Researcher: The target is a Pseudomonas peptidase inhibitor I78 family protein, or possibly one domain of it: MREDGPAHVGPSNFNRKNTMTNEEVLRTLAHLVGTPYAPALKDTIRTLTGRTRVVGPNEMCTREYDVERIQIKAGADLLIQGFDFN

The starting binder is a nanobody, numbered sequentially along its chain: QVQLVESGGGLVQAGGSLRLSCAASGITFKDYIVAWYRQDPGKQRALVARIFLNGTTTYDDSVKGRFTISRDNAKNTVHLQMNSLKPEDTAVYYCNARDYLYNLNYWGQGTQVTVSS

Predicted structure:
Amino acid sequence: MREDGPAHVGPSNFNRKNTMTNEEVLRTLAHLVGTPYAPALKDTIRTLTGRTRVVGPNEMCTREYDVERIQIKAGADLLIQGFDFN
Amino acid sequence: QVQLVESGGGLVQAGGSLRLSCAASGITFKDYIVAWYRQDPGKQRALVARIFLNGTTTYDDSVKGRFTISRDNAKNTVHLQMNSLKPEDTAVYYCNARDYLYNLNYWGQGTQVTVSS
């Protein structure tokens, strides 16, 4: 959300813990939907989003819920169908 | 209000062809993952074909080489060209659109395809 008032002048533009929201992450990663997953993509996603915790489609992760952790979703064909945050 | 409307089903002899269409209102298909599913009597819906936002397609093994999914963004439609039809292809065919951003699914009402020997 872009605030039109005083927000344009202050550090309030960066009051989030991460520079991207989950919706912004999804928009940034939209071009990956329909492309094949490979493990190297995790580093690409880290670079594109600033998120350090990225989990591949067949990987186990910790059982803790993490709203900022990116879970890559793919079918058996390894084509990317989307991303979850958990 | 989102609506998906399938058309093009009917009765056809084995070896024949049909072209299914799915027209959308309330959404723009170019932003959706669109798929065709089919449901045999008494069974669960099964994926037939899918087309991704980038145009990539995938097919169930049983229809590869015979069916082709395509998208016409200008007309806001998706098609399933079904060639070399077999009696086993008899089913109700459903159009599905999935919103990548919000993970919302929309379904049409289905169109009957019947393939006779």

Where do they meet?

Modeller: The target offers a helix bearing Glu23, Leu26, Arg27 and Ala30, a loop with Val33 and Gly34, and strands spanning Leu79 to Asp84. The nanobody's CDR3 lies against the helix and strands, while CDR1 and CDR2 meet the loop. Every structure and binding effect here is computed, not measured.

Researcher: Does the nanobody mutant Asn54Thr/Arg98Ile retain, exceed or fall short of the starting design's binding?

Modeller: It falls far short, as predicted, with no reliable bound arrangement. Asn54 in CDR2 hydrogen-bonds to the backbone of the target's Val33 and Gly34, and Arg98 in CDR3 to that of Gln81. Isoleucine removes a positive charge near the target's Lys73, but its side chain cannot hydrogen-bond, and threonine has less reach than asparagine. Either mutation could be responsible.

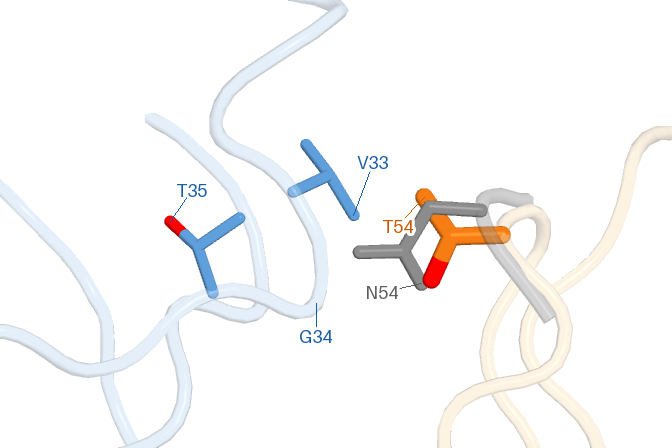
Asn54Thr beside target Val33, Gly34 and Thr35, with the old side chain gray, the new one orange and target residues blue. These views use one predicted model apiece and draw its polar contacts as dashes; the discussion ignores those that don't recur across predictions.

Researcher: True or false: Ile33Asp/Thr56Glu changes binding very little.

Modeller: False; predicted binding deteriorates sharply, and no convincing complex emerges. The binder's Ile33, in CDR1, rests on the target's Val33, while Thr56 in CDR2 hydrogen-bonds to the target's Gly34 backbone. A greasy side chain and a backbone bond may both be poor settings for a new negative charge, though the effects can't be separated.

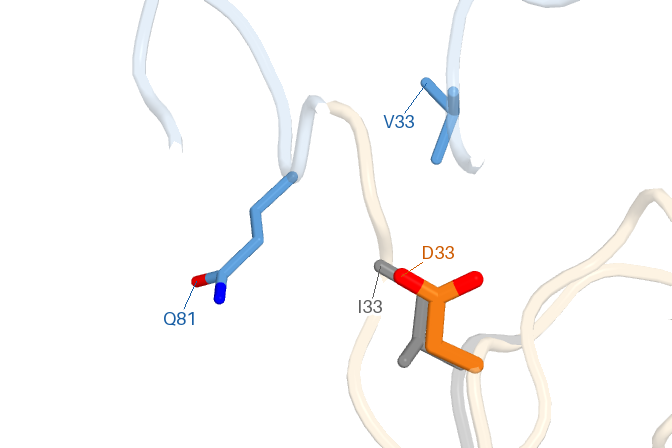
Ile33Asp, laid onto the earlier pose, with target Val33 and Gln81.

Researcher: Any binding benefit from Thr56Asp/Tyr102Gly?

Modeller: None. It's a major predicted liability, leaving the binder's placement uncertain. Aspartate lacks the hydroxyl Thr56 can offer the target's Gly34, and glycine removes the CDR3 side chain that hydrogen-bonds to the target's Glu23. Losing either anchor, or both, might explain it.

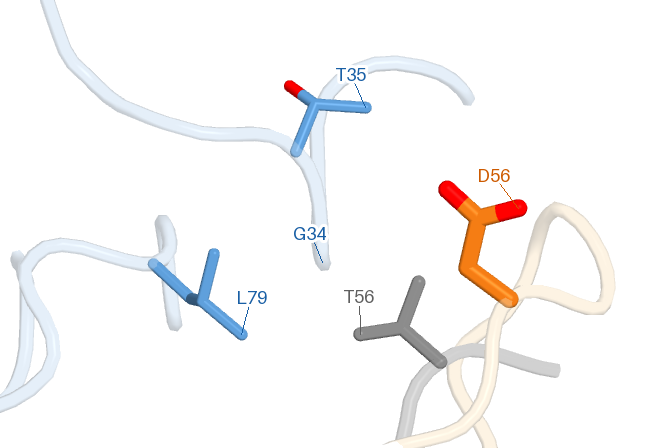
Thr56Asp near target Gly34, Thr35 and Leu79.

Researcher: Would Asn103Lys be a step backward?

Modeller: Yes, modelled binding worsens greatly, with no dependable pose. In the starting design, Asn103 of CDR3 only grazes the target's Lys73. A lysine here may put two positive charges uncomfortably close.

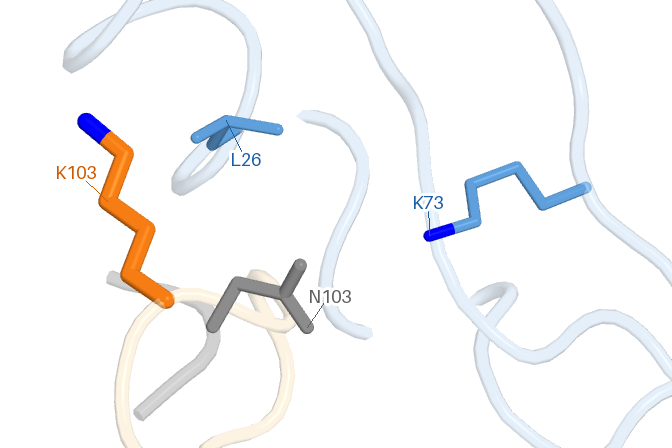
Asn103Lys, laid onto the earlier pose, with target Leu26 and Lys73.

Researcher: Would one anticipate Tyr100Ser/Tyr102Leu to bind less well?

Modeller: Yes, much weaker binding is anticipated, and the complex is unresolved. Tyr100 in CDR3 nestles among the target's Leu26, Ala30, Val33, Gly82 and Phe83, and hydrogen-bonds to the Leu26 backbone. Serine is probably too small to fill that space, and leucine cannot keep Tyr102's bond to Glu23. Both may contribute.

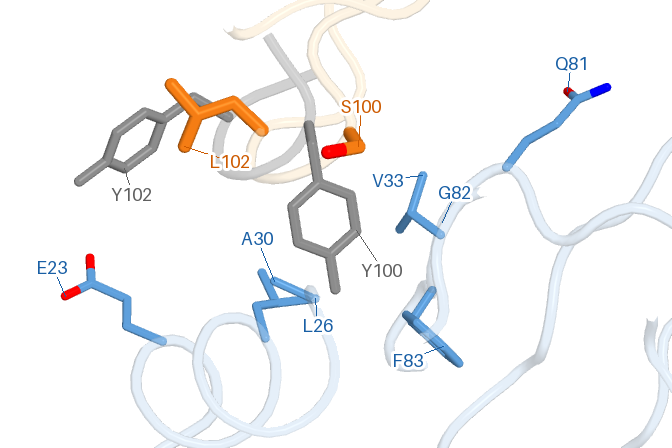
Tyr100Ser/Tyr102Leu with target Glu23, Leu26, Ala30, Val33 and Phe83.

Researcher: Does Phe52Asn match, beat or trail the best design so far, still the starting one?

Modeller: It trails badly in the prediction, which finds no trustworthy fit. The Phe52 ring in CDR2 spans the target's Val33, Gly34, Leu79 and Gln81, bridging loop and strand. A small, polar asparagine probably cannot cover that largely nonpolar patch.

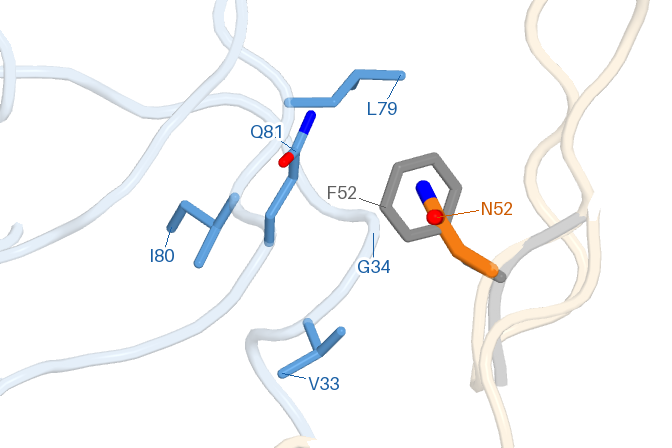
Phe52Asn, laid onto the earlier pose, with target Val33, Gly34, Leu79 and Gln81.

Researcher: True or false: Thr56Tyr makes little difference.

Modeller: False; computed binding drops steeply, without a clear docking position. Tyrosine keeps a hydroxyl, but holds it much farther out than threonine does. Together with the acidic mutants, this suggests that the bond to the target's Gly34 backbone needs a short donor.

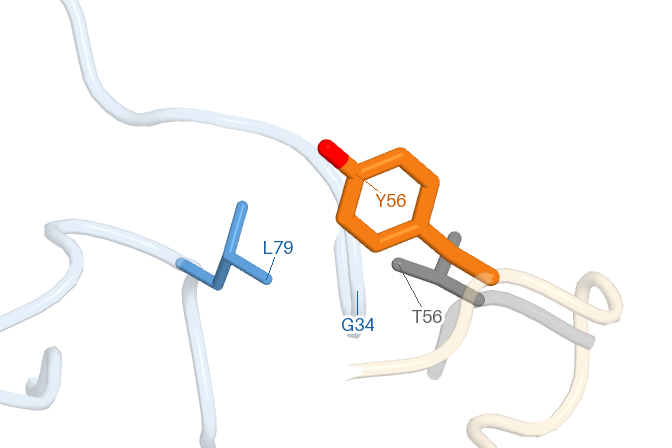
Thr56Tyr near target Gly34 and Leu79.

Researcher: Is anything gained from Asn54Trp?

Modeller: No, it's predicted to do serious harm, and no credible complex forms. Asn54 lies against the target's Gly34 and bonds to the loop's backbone. Tryptophan is much bulkier and presumably cannot reproduce that close polar fit.

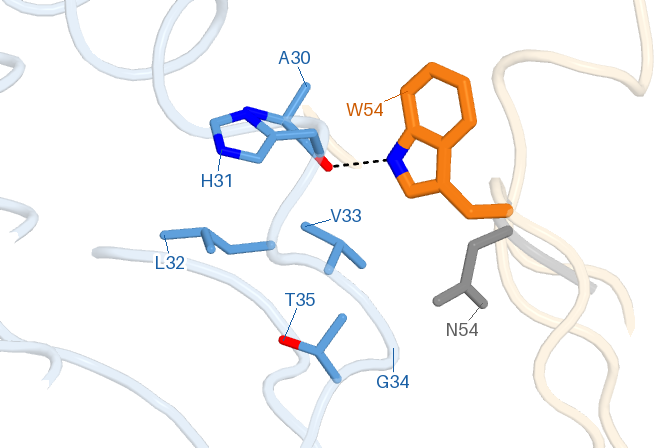
Asn54Trp beside the target stretch from Ala30 to Thr35.

Researcher: Would Tyr100Phe/Leu101Ile set the binder back?

Modeller: No, it's a predicted step forward, and becomes the best design so far. Phe100 keeps the ring against the target's Ala30, Val33 and Gly82, but gives up the hydrogen bond to Leu26 and the packing with Leu26 and Phe83. Next door in CDR3, Ile101 rests on the target's Leu26 and Arg27, as leucine does. These contacts don't explain the gain, and neither mutation can take sole credit.

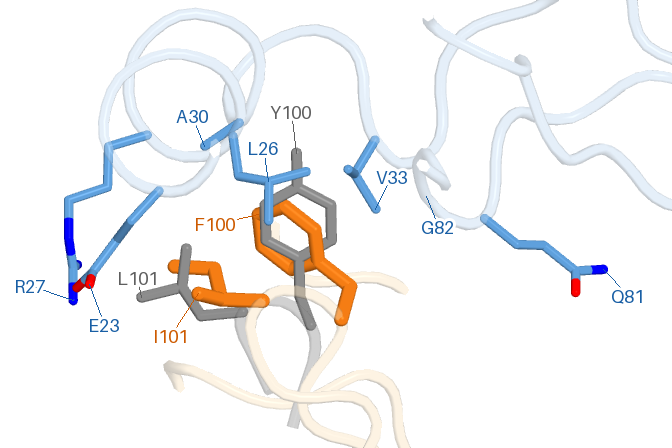
Tyr100Phe/Leu101Ile with target Leu26, Arg27, Ala30, Val33 and Gly82.

Researcher: Building on that, should we expect weaker binding from Ile33Val/Ile101Leu?

Modeller: Yes, far weaker binding is expected, with no settled pose. The binder's Ile33 now touches the target's Gln81 as well as Val33, and valine shortens its reach. Restoring leucine also changes the shape presented to the target's Leu26 and Arg27. This pair alone can't tell us which matters.

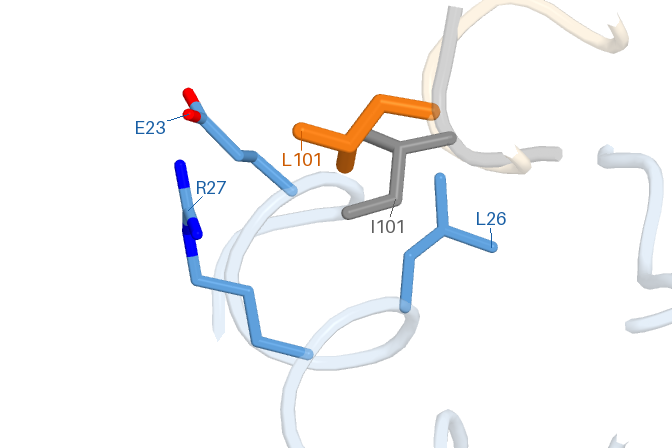
Ile101Leu near target Glu23, Leu26 and Arg27.

Researcher: Does Asn103Lys, added to Tyr100Phe/Leu101Ile, retain, exceed or fall short of that design's binding?

Modeller: It exceeds it in the prediction, and is carried forward. In this background Asn103 brushes the target's Asp84 rather than Lys73. Lysine makes a salt bridge with Asp84 and a hydrogen bond to the Phe83 backbone, although the binder's Arg98 loses its bond to the Gln81 backbone. The mutation that hurts the starting design helps here, plausibly because the neighbouring mutations turn it toward an opposite charge.

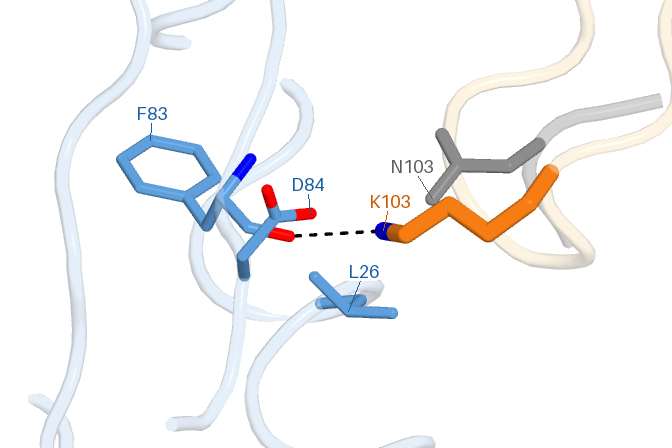
Asn103Lys with target Leu26, Phe83 and Asp84.

Researcher: True or false: compared with this new best design so far, Ile101Gly changes binding very little.

Modeller: False; predicted binding deteriorates. Glycine gives up the packing on the target's Leu26 and Arg27, only skimming Leu26, Phe83 and Asp84. Its neighbours adjust: Phe100 gains contact with Leu26 and a backbone bond with Phe83, while Tyr102 leaves Glu23 for Lys73. A hydrogen bond from the binder's Thr58 to the target's Asp77 also disappears. The new contacts apparently don't cover the losses.

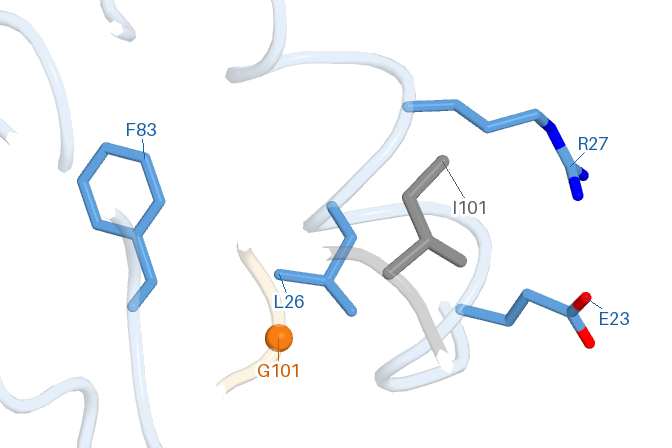
Ile101Gly with target Glu23, Leu26, Arg27 and Phe83.

Researcher: Any benefit from Ile101Val?

Modeller: None. It's a large computed liability. Valine, one carbon shorter, still meets the target's Leu26 but no longer Arg27, and Thr58 again loses Asp77. Size alone can't explain why it fares worse than glycine, whose flexibility may allow some compensation.

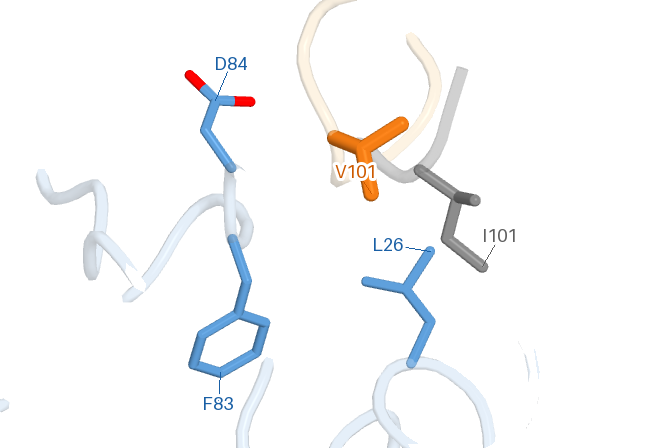
Ile101Val, with the old binder laid onto the new pose, near target Leu26, Phe83 and Asp84.

Researcher: Would Ile101Arg be a step backward?

Modeller: Yes, a long one by prediction, with no reliable binding mode. It replaces compact nonpolar packing on the target's Leu26 and Arg27 with a long, positive side chain that Arg27 may repel.

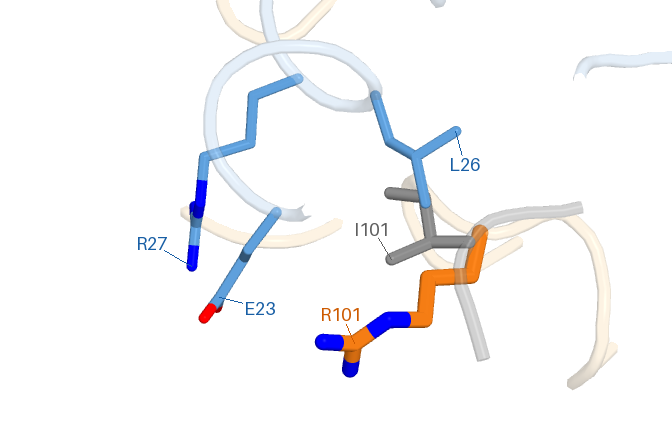
Ile101Arg near target Glu23, Leu26 and Arg27.

Researcher: Would one anticipate Ile33Val on its own to bind less well?

Modeller: Yes, much poorer binding is anticipated. The binder's new valine scarcely reaches the target's Val33 and loses Gln81, and the Thr58 bond to Asp77 goes too. Isoleucine's extra carbon seems important. This mutation might also account for the earlier Ile33Val/Ile101Leu result, so leucine's effect stays uncertain.

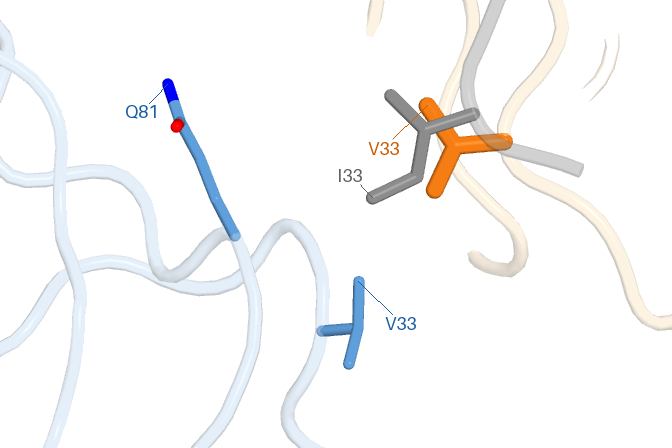
Ile33Val with target Val33 and Gln81.

Researcher: Does Phe100Gly keep, surpass or fall below the binding of the best design so far?

Modeller: It falls far below in the model, which cannot place the binder with confidence. Glycine removes the ring lying on the target's Ala30 and Val33, probably leaving a gap and loosening CDR3. That fits the earlier mutant with serine here.

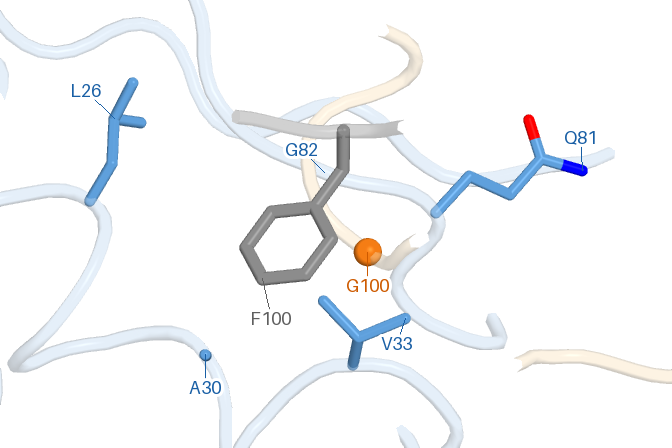
Phe100Gly with target Leu26, Ala30, Val33, Gln81 and Gly82.

Researcher: True or false: Arg50Phe leaves binding much the same.

Modeller: False; predicted binding worsens greatly, with no well-defined complex. Arg50 in CDR2 has only a glancing contact with the target's Gln81, too little to explain the loss. It may support the surrounding binder residues.

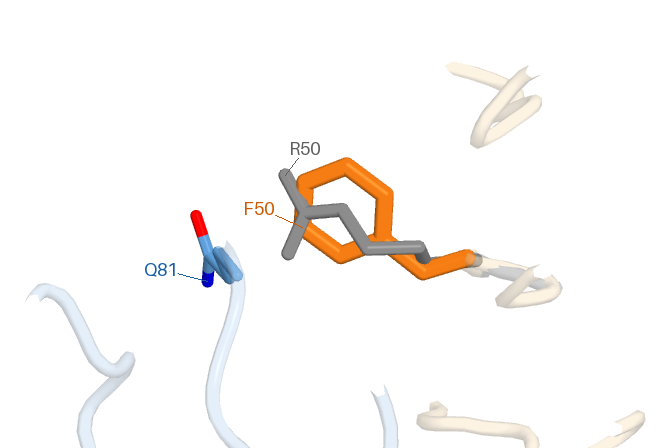
Arg50Phe, laid onto the earlier pose, near target Gln81.

Researcher: Which design is best overall?

Modeller: Tyr100Phe/Leu101Ile/Asn103Lys, predicted to bind far better than the starting design, with moderate confidence in its interface: QVQLVESGGGLVQAGGSLRLSCAASGITFKDYIVAWYRQDPGKQRALVARIFLNGTTTYDDSVKGRFTISRDNAKNTVHLQMNSLKPEDTAVYYCNARDFIYKLNYWGQGTQVTVSS

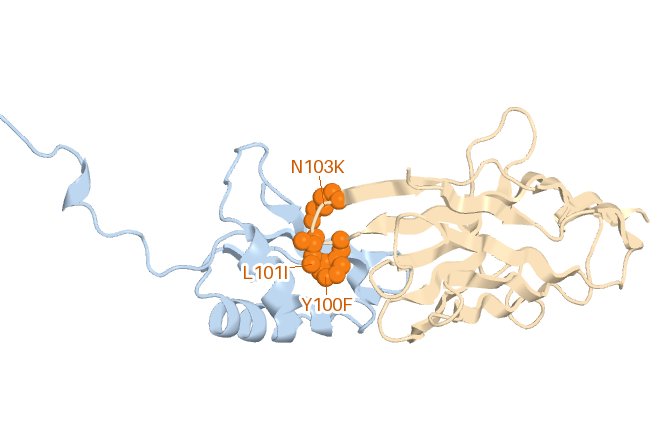
The whole final complex, with the target pale blue, the binder pale orange and side chains that differ from the start as orange spheres.

Researcher: What does this target want from a binder?

Modeller: The predictions favor closely fitted nonpolar side chains: binder Ile33 on the target's Val33 and Gln81, Phe52 across Val33, Gly34, Leu79 and Gln81, Phe100 on Ala30 and Val33, and Ile101 on Leu26 and Arg27.

Around these, they favor small polar residues, Asn54 and Thr56, bonding to the target's Gly34 backbone, and Lys103 where CDR3 lets it reach Asp84. The binder's Thr58 also bonds to Asp77, Arg98 to Gln81, and Tyr102 to Glu23 and Arg27, though none of those three is mutated alone.

They argue against shrinking the nonpolar anchors, even by one carbon at 33 or 101, putting large rings at 50, 54 or 56, and adding positive charge beside the target's Arg27 or Lys73.